Substitutions in a nanobody directed at a Pseudomonadota peptidase

Target, a peptidase from Pseudomonadota: MSACAGSEPFALQVIGNSMMPEFPDGCIVIIEPDGVIKDGSYVVADTDEEVLLRRARTDGNKWWLEALEPGHPDIPSPGPTSMRGLVIQRAGRRRKDRKYYL

Starting nanobody, numbered sequentially along the chain: QVQLQESGGGLVQAGSSLRLACAATGSTFSTNLMGWYRQAPGKQRGMVAIITSDGITFYADSVKGRFTISRDNAKNTVYLQMNSLKPEDTATYYCHANVVLPGREVNNYERYWGQGTQVTVSS

Predicted starting complex, target first:
């Protein structure tokens, strides 16, 4: 079931280290479901049975998902329609740990 | 499926305290990421406070030191204690839950919103 119930920003907690150093394990990100996704955007995306935090990339024709930590293969993507939303904020307990995106 | 029921909103004078509650039914509460968000007319909904399943808390700068989020896993309820209320705290307050599902790199999730409760702070 789609779209119209889930337009408001909400928090998720990051698990694992695939997005180090930008998104450490346990950090909180704020997701904008209706955000505009561009090359270099950080996104929450569905793949098969997994929900992943990745950097979305495009060359204008194709999309793929990159981890920031080495050793994770790029994942082909149908594009923004397969993505749950755009990371707009990293929340932190200390001011220096907070960051706003785009 | 999770249902969220908010209570505790109202009209209060500046400087007053108010306690919001959000009761969750229909899932294992102790594994949820819970939070309070608020939205004033004409503004985007924004994070106020987040509490993790293990009790770690995060706050927006505008409320830090005045608001406290807490959870009572026995009652499947999350609270927002709001002290020293200001007119700029006037908003509809929404409870939000992410229900944790198995996943590798972010909590695989289903997300749920409450209906909202109005808080109005007069001068």
């Amino acid at each position: 079931m789609s779209a119209c119930a889930g337009s408001e920003p909400f928090a998720l907690q990051v698990i694992g280290n695939s997005m180090m150093p930008e998104f450490p394990d346990g950090c909180i990100v704020i997701i904008e479901p209706d955000g505009v996704i561009k090359d270099g955007s950080y996104v929450v995306a569905d793949t098969d049975e997994e929900v992943l935090l990745r950097r979305a990339r495009t060359d204008g024709n194709k999309w793929w998902l990159e981890a920031l930590e080495p050793g994770h293969p790029d994942i082909p993507s149908p594009g923004p329609t397969s993505m749950r939303g755009l990371v707009i904020q990293r929340a932190g307990r200390r001011r220096k740990d907070r960051k706003y995106y785009l | 499926q999770v249902q969220l029921q908010e209570s505790g909103g109202g009209l209060v004078q500046a400087g007053s305290s108010l306690r919001l509650a959000c009761a969750a039914t229909g899932s294992t509460f102790s594994t949820n990421l819970m939070g309070w968000y608020r939205q004033a007319p004409g503004k985007q909904r924004g994070m106020v406070a987040i509490i993790t399943s293990d009790g770690i808390t995060f706050y927006a700068d505008s409320v830090k030191g005045r608001f406290t989020i807490s959870r009572d896993n026995a009652k499947n309820t999350v609270y927002l204690q709001m002290n020293s209320l200001k007119p700029e705290d006037t908003a509809t307050y929404y409870c939000h839950a992410n229900v944790v599902l198995p996943g590798r790199e972010v909590n695989n999730y289903e997300r749920y919103w409450g209906q909202g409760t109005q808080v109005t702070v007069s001068s």

All structures and binding outcomes were computed predictions, and none was measured experimentally.

1. The Thr57Gly candidate was predicted to bind about as strongly as the starting design. This CDR2 residue hydrogen-bonded to target Arg93 through its backbone, and glycine kept that bond, which probably explains why the side chain was dispensable. The starting design remained the current lead.

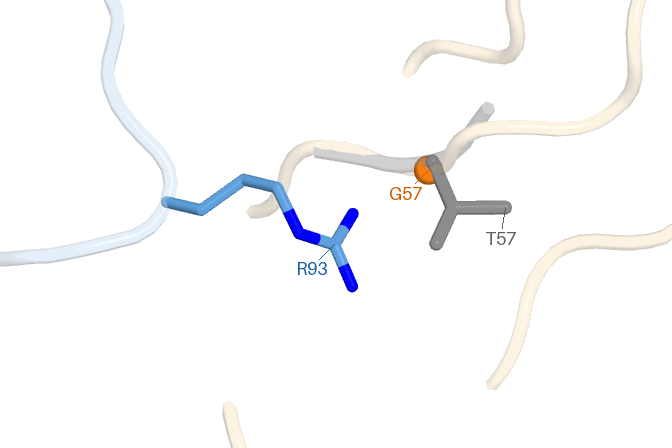
Thr57Gly beside target Arg93, with the old side chain in gray, the new one in orange and target residues in blue. Throughout, dashed lines are the polar contacts of just the one model drawn; a bond that most other predictions lack is treated as absent in the text.

2. For Arg111Gln, predicted binding was essentially unchanged. In CDR3, arginine had hydrogen-bonded to the backbone of target Gly6 and rested against target Phe10. Glutamine kept only the Phe10 contact, suggesting that the hydrogen bond contributed little. The substitution was not kept.

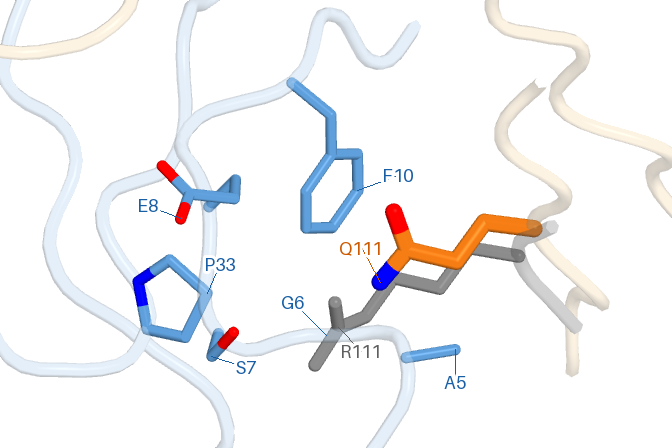
Arg111Gln with target Gly6, Glu8 and Phe10.

3. The candidate combining Ile56Pro and His96Tyr fell far below the current lead in predicted binding. Binder Ile56 in CDR2 had touched target Arg93, and His96 in CDR3 had touched target Phe10. The new complex could not be modelled reliably, so no contacts were available to explain the loss or assign it to either substitution. Both were dropped.

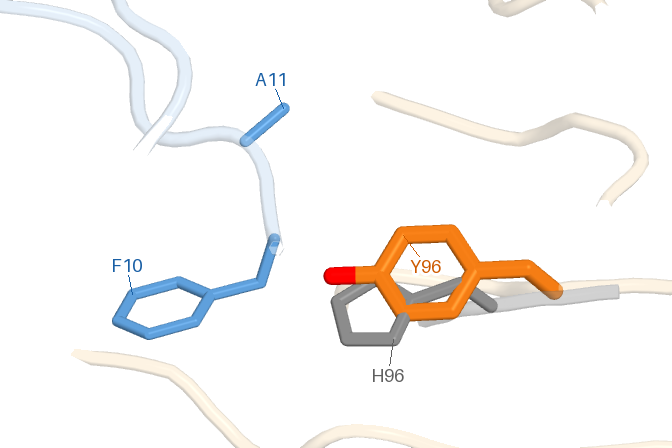
His96Tyr with target Phe10 and Ala11.

4. Carrying Tyr59His, the binder was predicted to bind the target more readily. This CDR2 tyrosine had only grazed target Arg98, whereas histidine hydrogen-bonded to it through the binder backbone. The pose also shifted: framework Met47 gained contact with target Phe10 and Ala11, while framework Tyr37 left those residues for target Glu8. The benefit may have come from this reseating more than from any direct side-chain contact. This candidate became the current lead.

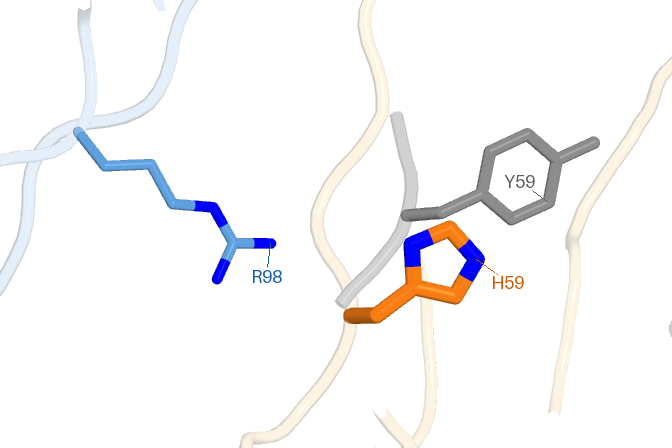
Tyr59His with target Arg98.

5. When Ile56Ser and Tyr109Phe were introduced together, the binder was expected to bind less strongly. Binder Ile56 had lain against target Ile28, Gly92 and Arg93, but the small, polar serine held no stable contact, and the pose moved. In CDR3, phenylalanine preserved the tyrosine's contact with target Leu12. Lost packing at position 56 was a plausible cause, although the substitutions were not separated. Neither was kept.

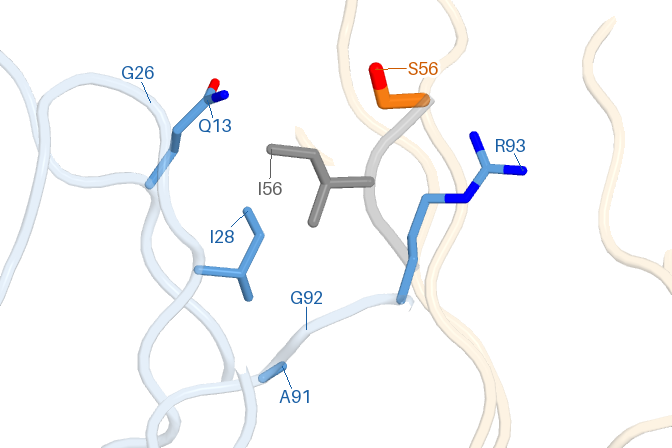
Ile56Ser with target Ile28, Gly92 and Arg93.

6. With Thr52Ser, the modelled grip on the target stayed about the same. The CDR2 threonine had packed against target Gln13 and Ile28, which serine, a methyl group smaller, only brushed. Binder Asn107 meanwhile gained contact with target Ile15, so the lost packing may have been either minor or offset. The current lead was retained.

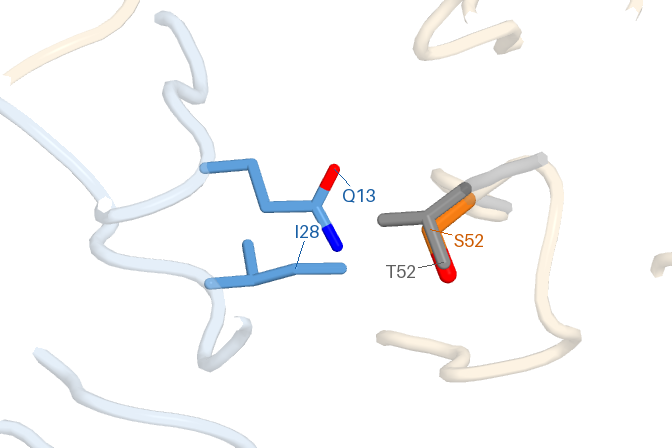
Thr52Ser with target Gln13 and Ile28.

7. The Asn107Thr candidate was computed to bind about as strongly as the current lead. In CDR3, asparagine had scarcely reached target Ile15. Threonine packed against target Gln13 and hydrogen-bonded to its backbone, including a main-chain pairing of the kind that joins strands. Elsewhere, binder Arg45 lost its salt bridge to target Glu8, so gains and losses may have cancelled. The current lead stayed in place.

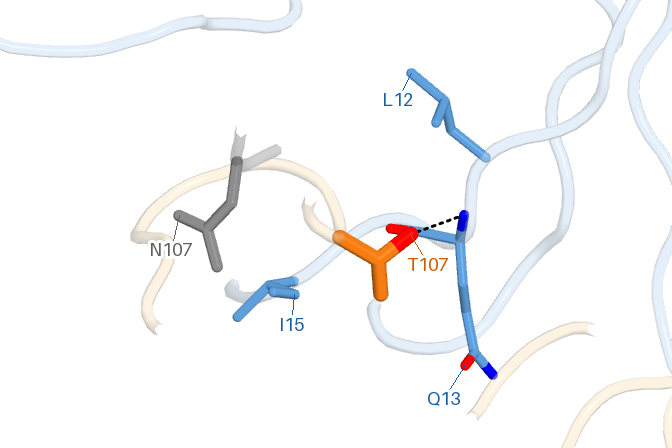
Asn107Thr with target Leu12, Gln13 and Ile15, the old binder overlaid on the new pose.

8. For Gly55Arg, predicted binding deteriorated. The CDR2 glycine had sat at the edge of target Arg93, and arginine found no lasting partner. Hydrogen bonds from binder Asp54 to target Gln13 and from binder Asp61 to target Tyr100 disappeared. A bulky, positive side chain may have disturbed the loop or been unwelcome near another arginine. It was discarded.

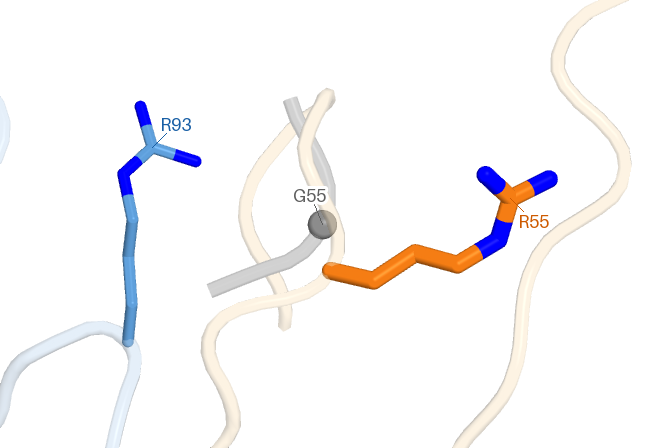
Gly55Arg with target Arg93.

9. The Tyr109Met candidate greatly underperformed the current lead in modelled binding. Methionine kept the contact with target Leu12 and added one with target Arg84, so the local contacts did not explain the drop. Farther away, binder Arg45 lost its salt bridge to target Glu8, and binder Asp54 lost its backbone hydrogen bond to target Arg93. A rigid aromatic ring may support CDR3 better than a flexible chain, and tyrosine was retained.

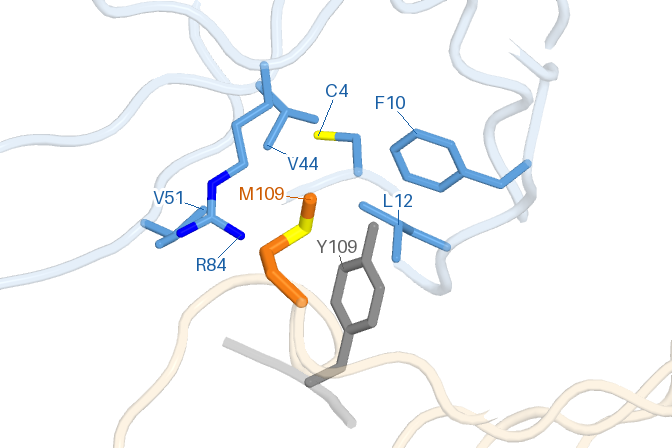
Tyr109Met with target Phe10, Leu12, Val44 and Arg84.

10. Carrying Phe58Lys, the binder was predicted to bind less readily. The CDR2 phenylalanine had covered target Ile30, Gln89 and Arg98. Lysine still touched Ile30 and hydrogen-bonded to Gln89, but the Arg98 contact vanished, and binder Met47 came away from target Phe10, Ala11 and Ile30. The new polar bond apparently could not replace that packing. The substitution was set aside.

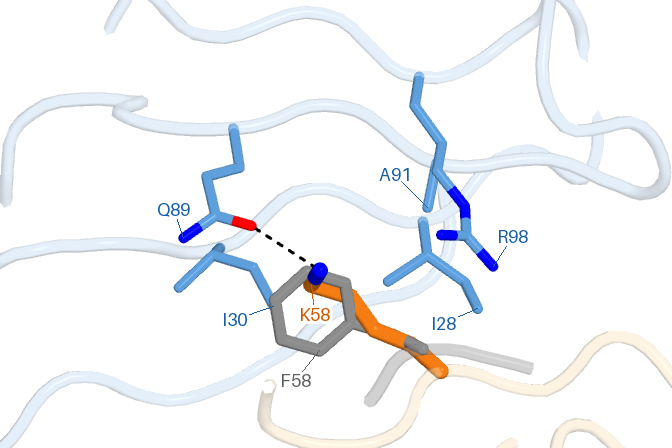
Phe58Lys with target Ile30, Gln89 and Arg98.

11. When Arg104Tyr and Asn107Thr were made together, the binder was expected to bind more strongly. In CDR3, Arg104 had only skimmed target Glu49 and Glu50, whereas tyrosine settled against the hydrophobic target Val51. Binder Thr107 again paired with the backbone of target Gln13 and now also packed against target Ile15. Because Asn107Thr alone had been neutral, the gain probably required Tyr104, either by itself or in cooperation with the threonine. Both substitutions entered the current lead.

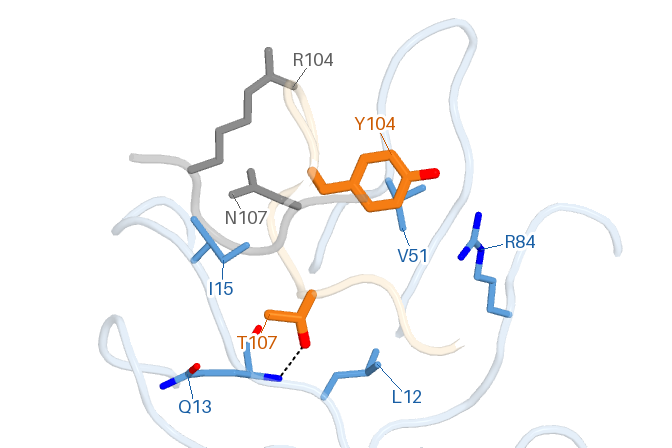
Arg104Tyr and Asn107Thr with target Gln13, Ile15 and Val51, the old binder overlaid on the new pose.

12. With Leu33Ile and Val106Ala, the predicted grip was far worse. In CDR1, isoleucine kept the leucine's contacts with target Leu12 and Gln13 and added Ala11. In CDR3, alanine gave up the valine's contacts with target Leu12 and Val44 and met target Glu50 instead, as the pose shifted. Losing that hydrophobic packing could have been costly, but altered branching at position 33 could not be excluded. Neither was carried forward.

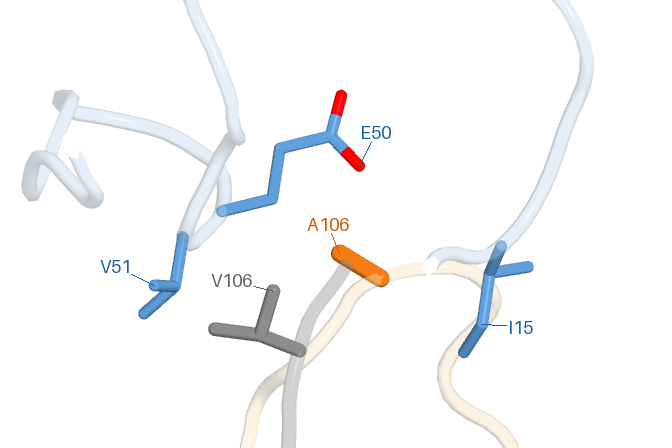
Val106Ala with target Ile15, Glu50 and Val51, the old binder overlaid on the new pose.

13. The candidate with Ile56Ser and Thr107Asn was computed to bind much less strongly than the current lead. Serine again lost the packing against target Ile28, Gly92 and Arg93. Asparagine still touched and hydrogen-bonded to target Gln13, but lacked the main-chain pairing and the contact with target Ile15. The pose changed, and with contacts lost in both CDR2 and CDR3, neither substitution could be singled out. Both were rejected.

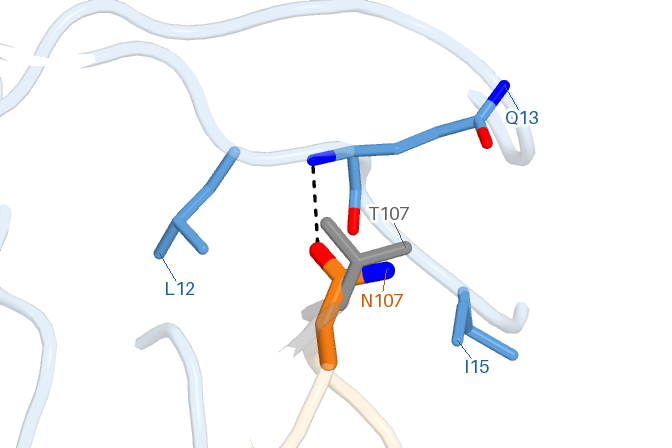
Thr107Asn with target Leu12, Gln13 and Ile15.

14. For Asp54Gly, predicted binding improved. Glycine gave up the aspartate's salt bridge with target Arg93 but preserved the backbone hydrogen bond to it. Neighbouring binder Ser53 gained hydrogen bonds to target Gln13, and binder Tyr104 reached target Glu50. Glycine's backbone freedom may have let CDR2 settle in a way that outweighed the lost charge pair. This candidate became the current lead.

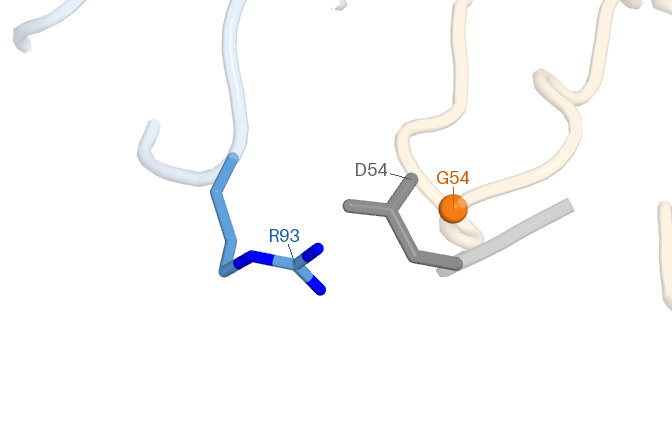
Asp54Gly with target Arg93.

15. The Phe58Thr candidate underperformed the current lead in predicted binding. The smaller threonine touched target Ile28 and Ala91 in place of Ile30 and Gln89, and binder Met47 lost contact with target Phe10. As with lysine, removing the ring loosened the framework packing, suggesting that a broad aromatic side chain suited this site. Phenylalanine stayed.

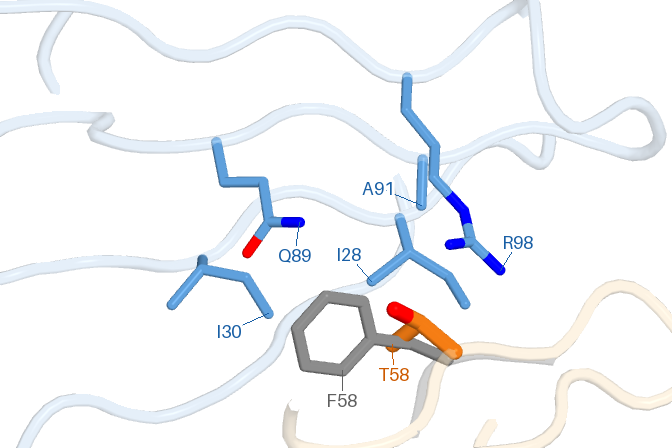
Phe58Thr with target Ile28, Ile30, Gln89 and Ala91.

16. Carrying the reversion His59Tyr, the binder was predicted to bind far less readily. Histidine by now made only glancing contact with target Arg98, and tyrosine had no stable partner, so direct contacts did not account for the size of the loss. Binder Met47 lost target Phe10 and binder Gln44 lost target Glu8, consistent with an indirect effect on how the framework sat. Histidine was kept.

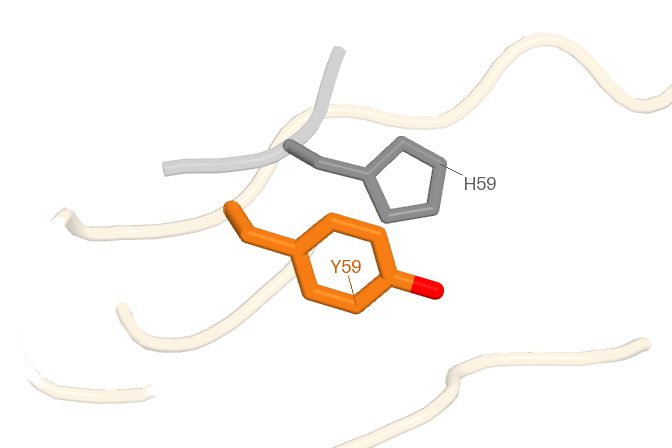
His59Tyr, with no target residue near enough to be drawn.

17. When Leu33Gln and Gly54Ala were combined, the binder was expected to bind much more weakly. Glutamine exchanged packing against target Leu12 and Gln13 for a hydrogen bond to the backbone of target Ala11. Alanine lost the backbone bond to target Arg93, and binder Met47 parted from target Phe10 and Ile30. Added polarity at position 33, a more restricted loop at position 54, or both could have been responsible. The pair was dropped.

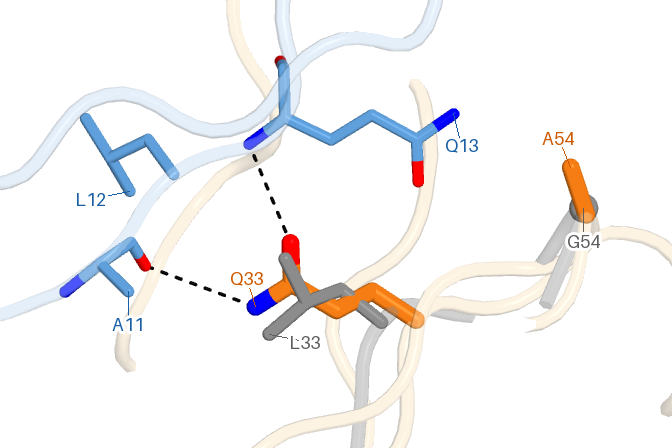
Leu33Gln and Gly54Ala with target Ala11, Leu12 and Gln13.

18. With Ile56Leu, the modelled grip was far worse. Leucine still touched target Gly92 and Arg93 but no longer reached Ile28. Binder Ser53 also lost its hydrogen bonds to target Gln13, and binder Met47 its contact with target Phe10. Since leucine and isoleucine are isomers, this site appeared to depend on shape as well as hydrophobicity. Isoleucine was retained.

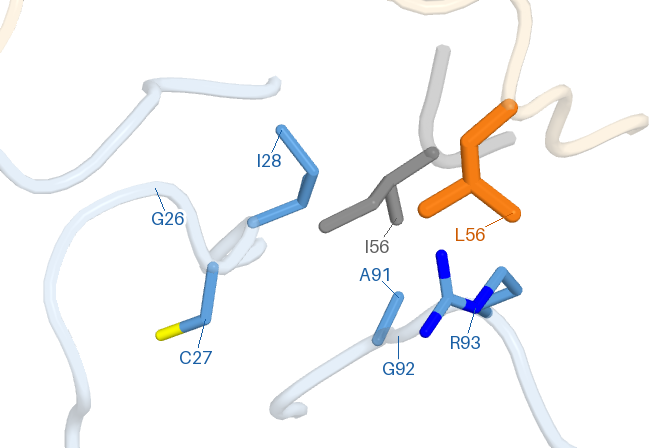
Ile56Leu with target Ile28, Gly92 and Arg93.

The best design overall was candidate 14, which carried Asp54Gly, Tyr59His, Arg104Tyr and Asn107Thr. It was predicted to bind far better than the starting nanobody, and its interface was modelled with confidence.

Final sequence: QVQLQESGGGLVQAGSSLRLACAATGSTFSTNLMGWYRQAPGKQRGMVAIITSGGITFHADSVKGRFTISRDNAKNTVYLQMNSLKPEDTATYYCHANVVLPGYEVTNYERYWGQGTQVTVSS

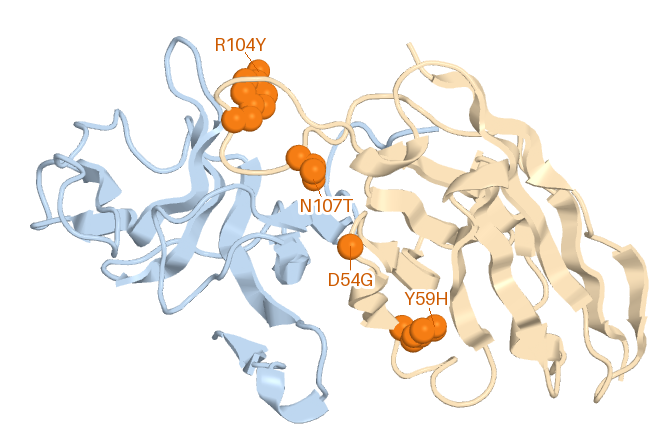
The final complex, with the target in pale blue, the binder in pale orange and side chains that differ from the start as orange spheres.

The predictions favored a binder that followed the target's Phe10 to Ile15 stretch with close packing and hydrogen bonds to the backbone. Binder Leu33, Tyr37, Met47, Ser53, Asn98, Val106, Thr107 and Tyr109 lined this stretch. In CDR3, the favored choices were an aromatic residue at 109 and tyrosine at 104 together with threonine at 107. Support for the hydrophobic Leu33 and Val106 came only from paired substitutions. Binder Glu105, which paired with the backbone of target Ile15 and Val51 and formed a salt bridge with target Arg54, was never varied.

Around target Ile28, Ile30 and Gln89 to Arg93, the predictions favored a CDR2 with glycine at 54 and 55, beta-branched isoleucine at 56, phenylalanine at 58 and histidine at 59, the last probably acting indirectly. Binder positions 52, 57 and 111 tolerated the substitutions tried. The predictions argued against arginine at 55, a smaller or reshaped side chain at 56, and loss of the ring at 58 or 109. They also gave no support to trading well-fitted packing for a new hydrogen bond.